Design review of a minibinder against a Christensenella BlaI/MecI/CopY family transcriptional regulator

Target sequence: MKRLTDSEWIILNALWDRKPQSMKQIVAAVKEQGSVTWGYKTYHTYLRNMCEKGLITSEERNLKDKLYSAAVSREEAMKAESDSIVTRSNYFGSVGRLVLTMAENNQLTQEDREELVKLAKMLEGGGK

Starting binder sequence: SDSQKQEAADIILEILDKLEKSLYDKEGRKLYFALLGIFAEKFIDFKPSEKNKDLKEKYKKLVQ

Structure prediction before any mutation:
């Protein structure tokens, strides 16, 4: 399968490991992520397009309410992304770029950042 | 040293596992796949601590 777009990562993360979700439930889950602020029309467009691409499925309930489920797994999405991983290794280039990237990530605890700094030091000292 | 390489492998594997739940975040994805590349290039053959043996096999499969 092809690599996911940014919006497809957001929507699928809202669906993985959950029972089928309505659009309102997806909107709530995405708001909890803190990733984007989209209007309902934008959600409707993404959900329709992702159904057409086979990334998600929908099930009609009543009164035009639909429930959505992921049709691809987290592992499949990660595999599609990792198939180009060589290019990404060159993109970051060095241990220093890794540390700078982690400073922008708000999903890591301070303990996690300290572990990454430790890793960076090990890579520099272990470059032999 | 083998001890330092085991510790580095454990750090990478544990951080990959944590970031996997947050791949909706673009900067988190960038970090995740950068660490995965370092794992594939430098640590794929190194034995992690026992607690991370399953994680290593998971990520080894992913990059192969």
């Amino acid at each position: 399968m092809k690599r996911l777009t940014d919006s497809e990562w957001i929507i699928l993360n809202a669906l993985w490991d959950r029972k089928p979700q309505s659009m309102k439930q997806i909107v709530a889950a995405v708001k909890e992520q803190g990733s984007v602020t989209w209007g309902y029309k934008t959600y409707h467009t993404y959900l329709r397009n992702m159904c057409e691409k086979g990334l998600i499925t929908s099930e009609e309930r009543n009164l035009k309410d639909k429930l959505y489920s992921a049709a691809v797994s987290r592992e499949e999405a990660m595999k599609a992304e990792s198939d180009s991983i060589v290019t990404r290794s060159n993109y970051f280039g060095s241990v220093g770029r890794l540390v700078l990237t982690m400073a922008e990530n708000n999903q890591l605890t301070q303990e996690d950042r300290e572990e990454l700094v430790k890793l960076a030091k090990m890579l520099e000292g272990g470059g032999k | 040293s083998d001890s330092q390489k085991q510790e580095a492998a454990d750090i990478i594997l544990e951080i990959l596992d944590k970031l996997e739940k947050s791949l909706y975040d673009k900067e988190g994805r960038k970090l995740y796949f950068a660490l995965l590349g370092i794992f594939a290039e430098k640590f794929i053959d190194f034995k992690p601590s026992e607690k991370n043996k399953d994680l290593k096999e998971k990520y080894k499969k992913l990059v192969q």

The 64-residue, three-helix binder began across two regions of the target. Its first helix lay along target Asp112 to Met122, while the following loop and parts of the other helices met target Asp6 to Asn13 and Arg74 to Ser82. All structures and binding effects here are a model's predictions, presumably reasonable but never measured. Each trial made two binder edits and was compared with the current lead, initially the starting design.

Trial 1 made Glu7Ala and Phe33Thr. Glu7 had formed a salt bridge with target Lys118 and touched Met122, and Phe33 had rested on target Met78, Glu81 and Ser82. The predicted effect was strongly negative. Ala7 only grazed target Met122, and Thr33 met only Ile85. Losing the charge pair, the ring's broad contact or both probably explained it.

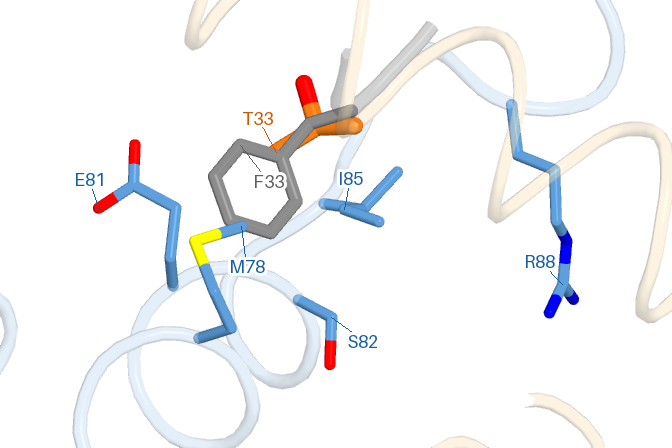
Phe33Thr near target Met78, Glu81, Ser82 and Ile85, with the old side chain gray, the new one orange and target residues blue. Here and below, any dashes link polar atoms that lie close in one sampled model; the text goes by what most predictions agree on, which may be fewer bonds.

Trial 2 combined Glu27Lys and Leu62Ile. Glu27 had brushed target Asn105, and Leu62 had lain against target Met78 and Lys79. The computed effect was roughly neutral, and the current lead stayed. Lys27 reached target Glu104 and Ile62 kept Met78, suggesting that a similar hydrophobic side chain could serve at 62.

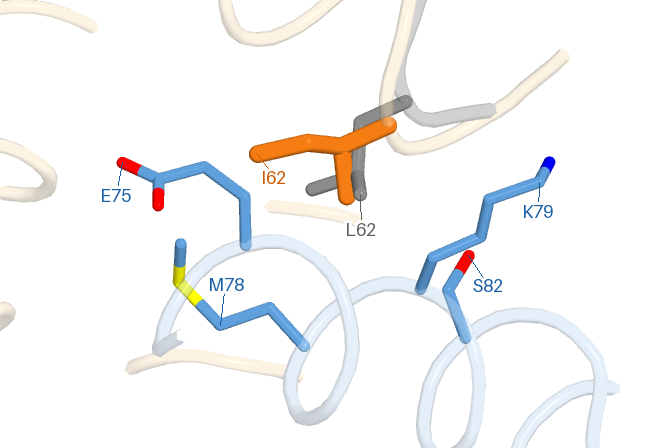
Leu62Ile beside target Met78 and Lys79.

Trial 3 introduced Glu20Asp and Lys42Trp. Glu20 had contacted target Arg74 and Met78, with a backbone hydrogen bond to Arg74, while Lys42 had skimmed target Leu123. The pair was expected to hurt. Trp42 found target Phe92, but the shorter Asp20 scarcely reached its partners, a loss that may have outweighed the new aromatic contact.

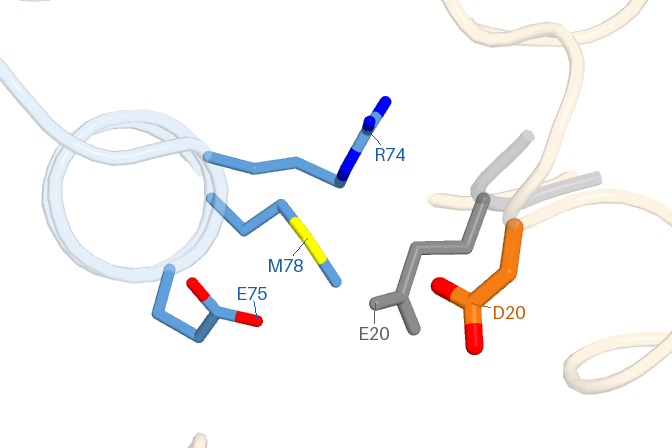
Glu20Asp beside target Arg74, Glu75 and Met78.

Trial 4 paired Glu27Lys with Leu62Lys, again changing the residues by target Asn105 and by target Met78 and Lys79. This was computed to be unfavorable. Lys62 retained only target Met78, and binder Glu20 lost its hydrogen bond. The sole difference from trial 2 was lysine instead of isoleucine at 62, so a positive charge near target Lys79 was a plausible cause.

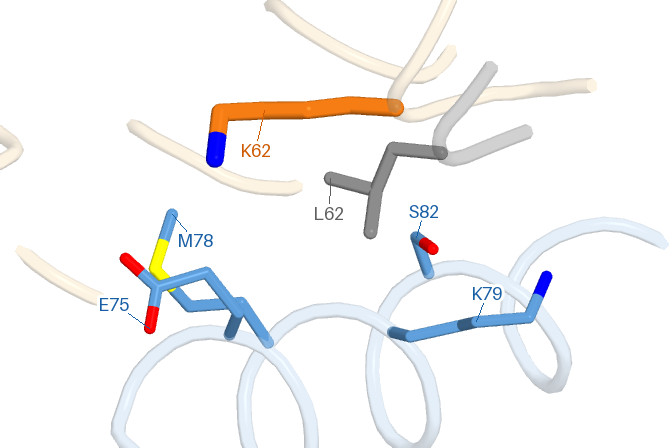
Lys62 replacing leucine near target Met78 and Lys79.

Trial 5 tested Ile15Gln and Glu41Asn. Ile15 had touched target Leu116, and Glu41 had no steady partner. The predicted effect was positive, and both edits entered the current lead. Gln15 kept target Leu116 and added hydrogen bonds to Asp112 and Glu115, while Asn41 grazed target Ser89 and Ser94. Binder Lys30 also gained a salt bridge to target Glu104. A neutral amide probably suited this acidic edge of a hydrophobic patch, although neither edit was tested alone.

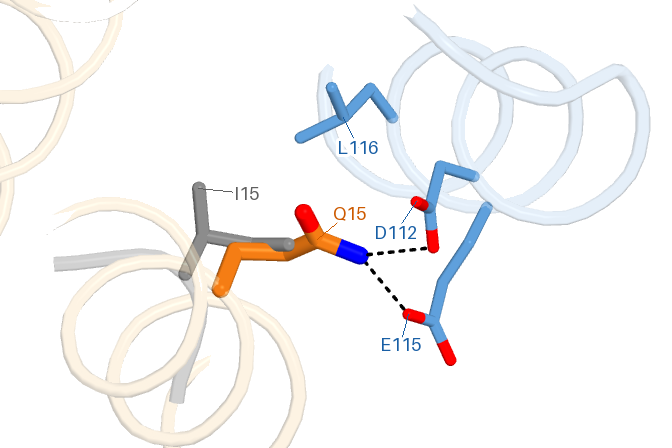
Ile15Gln among target Asp112, Glu115 and Leu116.

Trial 6 made Glu20Lys and Ala40Gly. In the current lead, Glu20 had only brushed target Met78, and Ala40 target Val86. These edits were expected to hurt. Lys20 grazed target Arg74, Gly40 had no steady contact, and binder Lys30 lost its salt bridge. Lysine may have been repelled by the arginine, and glycine may have loosened the second helix.

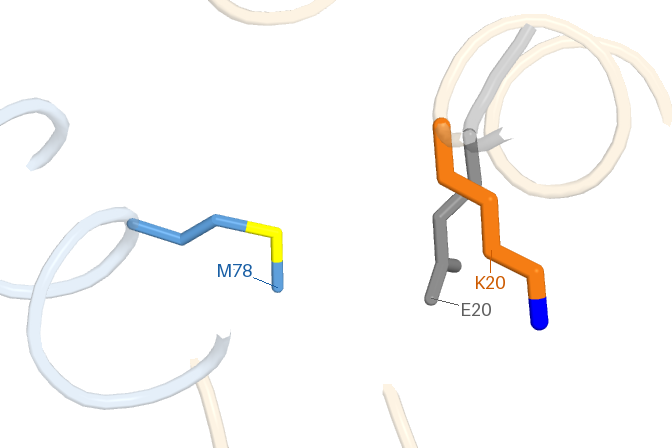
Glu20Lys near target Met78.

Trial 7 brought in Gln4Glu and Tyr32Phe. Gln4 had lightly touched target Met122, and Tyr32 had sat against target Met78. The combination was computed to be favorable, and both edits were carried forward. Each position kept its contact, while binder Leu31 moved from target Thr101 to Met102. Dropping a hydroxyl beside methionine might have improved a nonpolar fit, but the contacts gave no clear explanation.

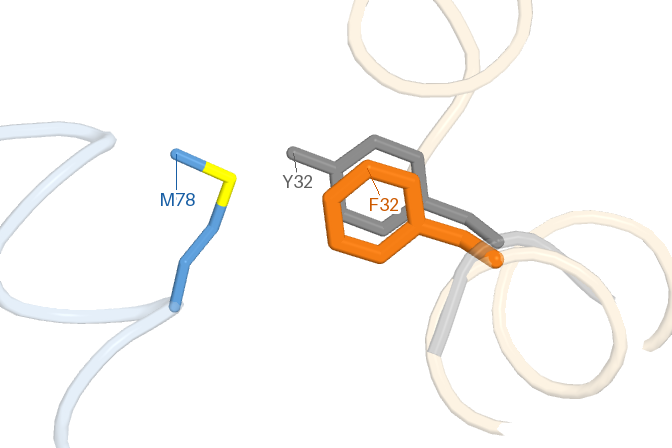
Tyr32Phe against target Met78.

Trial 8 combined Phe32Tyr with Ala34Glu. Phe32 had contacted target Met78, and Ala34 target Met102. The predicted effect was sharply negative. Tyr32 held its contact, whereas Glu34 lost target Met102 and merely skimmed Phe92 and Leu98. Since earlier leads had accommodated Tyr32, the likelier problem was a larger, charged residue in hydrophobic surroundings.

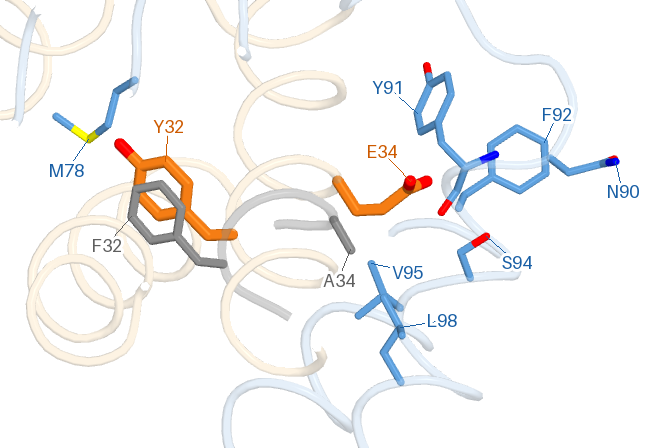
Phe32Tyr and Ala34Glu, with target Met78, Phe92 and Leu98 among the residues drawn.

Trial 9 introduced Glu4Lys and Lys18Met. Glu4 had grazed target Met122, and Lys18 had formed a salt bridge with target Asp112. The pair was expected to hurt considerably. Lys4 settled against target Met122, but Met18 made only glancing contact with Leu108 and Asp112. Methionine could not replace the charge pair, which probably mattered, though the charge reversal at 4 may have contributed.

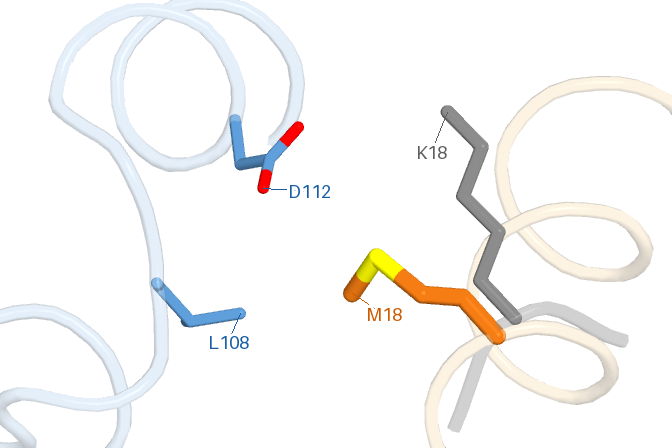
Lys18Met near target Leu108 and Asp112.

Trial 10 tried Phe32Trp and Leu62Asp. Both old residues had leaned on target Met78, with Leu62 also touching Lys79. The result was computed to be highly unfavorable. The binder could not be placed reliably, so its new contacts were unknown. Extra bulk or a charge beside the methionine could have disrupted the fit.

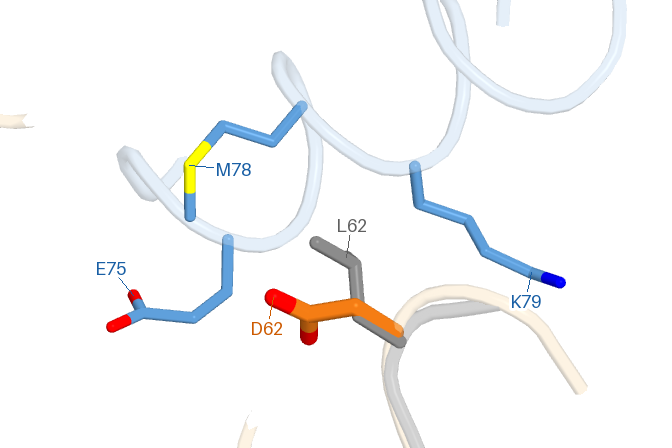
Leu62Asp near target Glu75, Met78 and Lys79, with the variant laid onto the earlier pose.

Trial 11 made Glu4Asp and Leu23Asn. Glu4 had brushed target Met122, and Leu23 had spanned target Trp9 and Met78. A large negative effect was predicted. Asp4 kept its faint contact, but Asn23 had no steady partner, and neighboring binder Tyr24 lost target Ile10 and Asn13. This suggested that the leucine had anchored the loop on a hydrophobic surface.

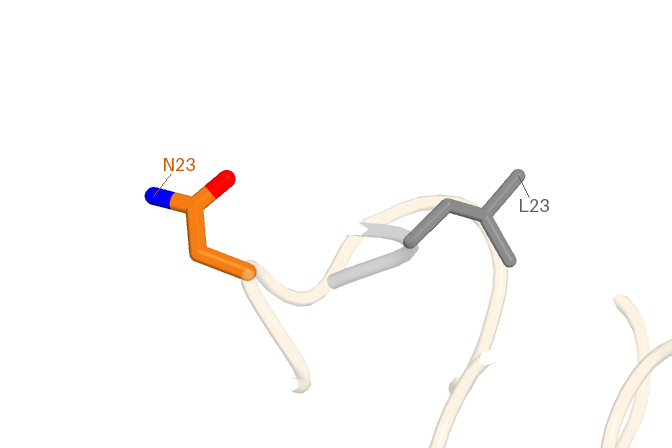
Leu23Asn, with the old binder laid onto the new pose and no target residue close enough to draw.

Trial 12 paired Tyr24Gln with Lys26Arg. Tyr24 had covered target Ile10, Asn13 and Gln33, and Lys26 had lain against target Asp6 in a salt bridge. These edits were expected to hurt badly. Gln24 kept all those partners and added a hydrogen bond to target Asn13, while Arg26 kept the bridge with less close packing. The contacts hardly explained so large a drop, though the flat aromatic surface may have been missed.

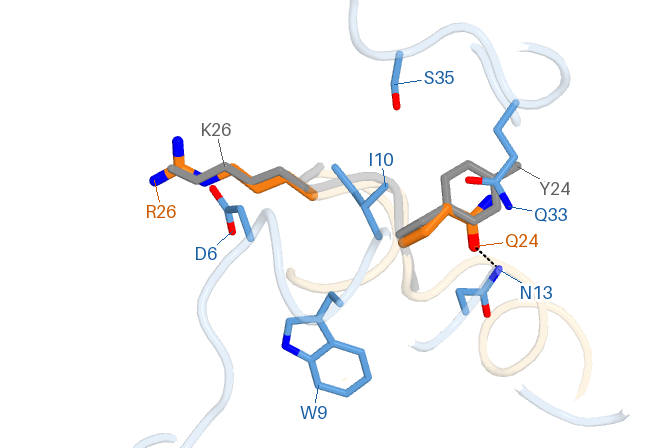
Tyr24Gln and Lys26Arg near target Asp6, Ile10, Asn13 and Gln33.

Trial 13 tested Glu20Tyr and Glu27Leu. Glu20 had rested on target Arg74 and Met78, close to Glu75, while Glu27 had touched target Asn105 and made a backbone hydrogen bond to Asn106. The predicted effect was strongly negative. No dependable binding arrangement emerged. Less polar side chains may have been poorly matched to these largely polar surroundings.

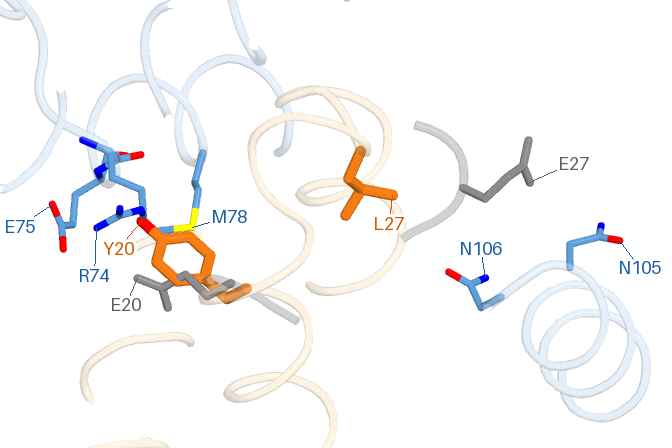
Glu20Tyr and Glu27Leu near target Arg74, Met78, Asn105 and Asn106, with the variant laid onto the earlier pose.

Trial 14 combined Phe33Trp and Val63Leu. Phe33 had nestled among target Trp9, Met78, Glu81 and Ser82, and Val63 had grazed Ser82. This was computed to be very unfavorable. Trp33 exchanged target Ser82 for Ile85, and Leu63 had no steady contact. Together with trial 1, this hinted at a site sized for phenylalanine, although neither trial isolated position 33.

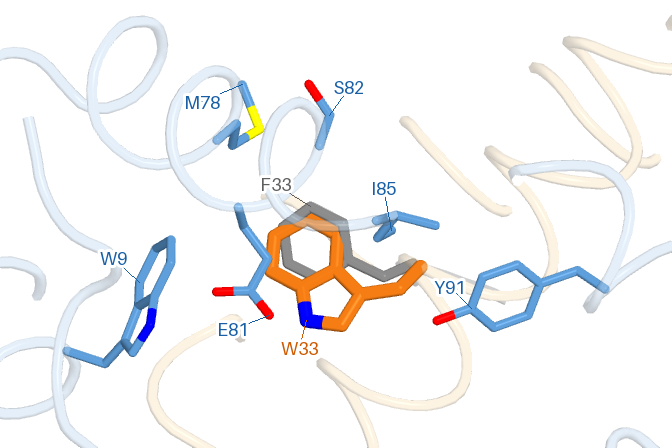
Phe33Trp among target Trp9, Met78, Glu81, Ser82 and Ile85.

Trial 15 introduced Arg29Phe and Leu62Met. Arg29 had formed a salt bridge with target Asp6 and lain against Trp9, while Leu62 had touched target Met78 and Lys79. The pair was expected to hurt greatly. The binder's position became too uncertain to assign contacts. Phenylalanine cannot pair with an aspartate as arginine does, making it a likelier cause than the milder edit at 62.

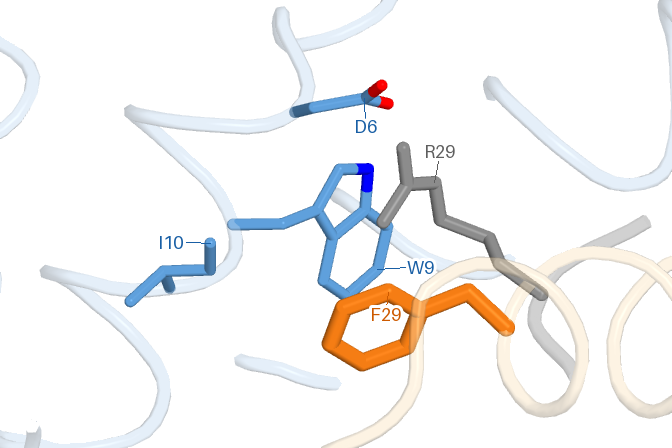
Arg29Phe near target Asp6, Trp9 and Ile10.

Trial 16 made Ile12Phe and Gln64Glu. Ile12 had contacted target Leu119, and Gln64 had made a backbone hydrogen bond to target Lys79. The predicted effect was negative. Both contacts survived, but binder Glu7 lost its packing against target Met122, and binder Gln15 its packing against target Asp112. The larger ring may have nudged the first helix out of place.

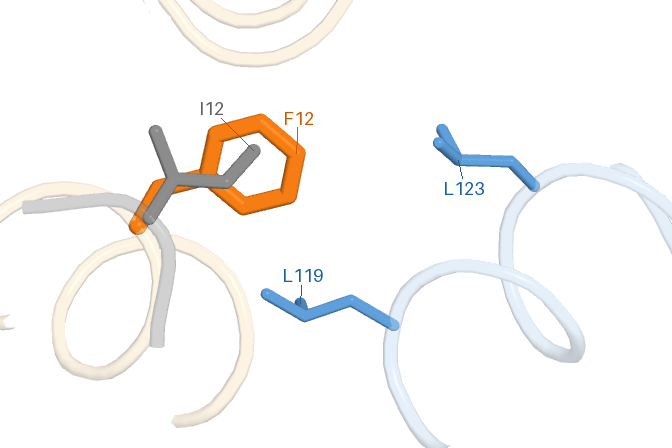
Ile12Phe beside target Leu119 and Leu123.

Trial 17 tried Gln15Asp and Lys21Glu. Gln15 had hydrogen-bonded to target Asp112 and touched Leu116, while Lys21 had skimmed target Asn13. The edits were computed to be markedly unfavorable. Asp15 kept target Leu116 but put a negative charge beside Asp112 and Glu115, and Glu21 had no steady partner. Trading a hydrogen bond for repulsion was the probable cause.

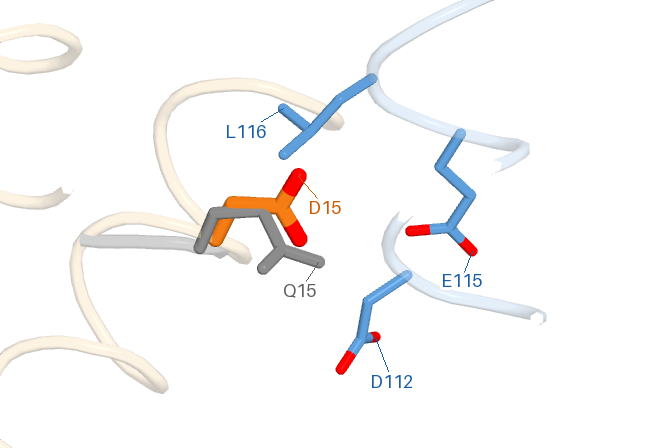
Gln15Asp among target Asp112, Glu115 and Leu116.

Trial 18 paired Glu27Asn with Leu62Ile. Glu27 had engaged target Asn105 and Asn106, and Leu62 target Met78 and Lys79. This combination was expected to help, and both edits were kept. Asn27 lay against target Glu104 and hydrogen-bonded to its backbone, while Ile62 preserved both contacts. Binder Leu23 and Tyr24 added target Arg74 and Ser35, respectively. A short, neutral amide plausibly suited the acidic neighbor, but its contribution was not isolated.

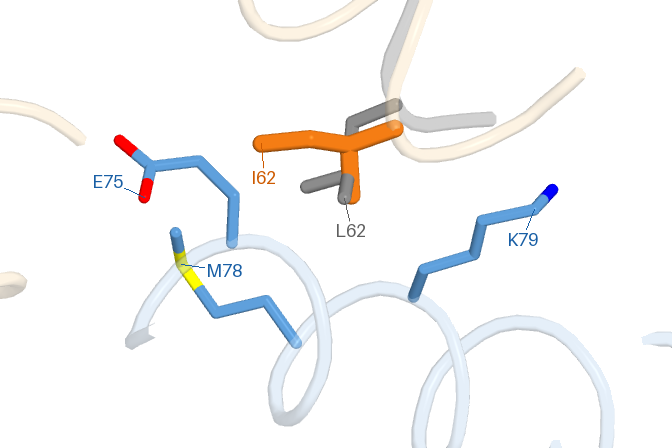
Leu62Ile beside target Glu75, Met78 and Lys79.

That design was the best overall, carrying Gln4Glu, Ile15Gln, Glu27Asn, Tyr32Phe, Glu41Asn and Leu62Ile. It was predicted to be far better than the start, with a confidently modelled interface.

Final binder sequence: SDSEKQEAADIILEQLDKLEKSLYDKNGRKLFFALLGIFANKFIDFKPSEKNKDLKEKYKKIVQ

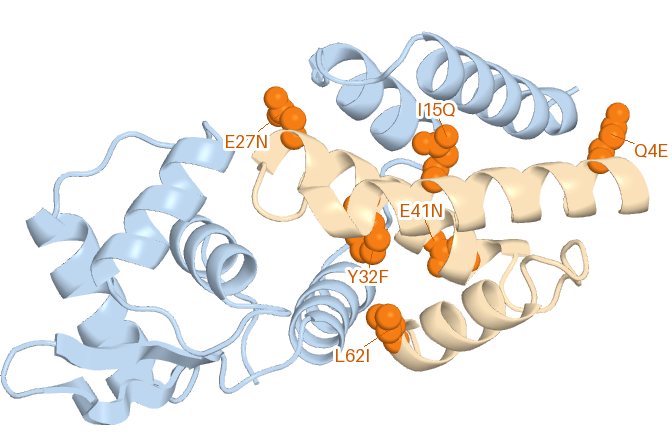
The final complex, with the target pale blue, the binder pale orange and side chains that differ from the start as orange spheres.

Because edits came in pairs, advice on single positions remained inference. The predictions favored a hydrophobic cluster around target Met78, made of binder Leu23, Phe32, Phe33 and isoleucine or leucine at 62, with Tyr24 over target Ile10. Binder Ile11, Ile12, Leu31, Leu35, Ile38 and Phe43 covered a second hydrophobic surface that included target Leu116, Leu119 and Leu123. Around these, the favored designs kept binder Glu7 against target Lys118, binder Lys18 against target Asp112, binder Lys26 and Arg29 against target Asp6, and binder Glu20 by target Arg74. Neutral amides at binder positions 15 and 27 appeared to suit the acidic edges. The predictions argued against acids at binder positions 15 and 34, either charge at 62, larger side chains at 12, 32 and 33, small polar replacements at 23 and 33, and giving up the salt bridges.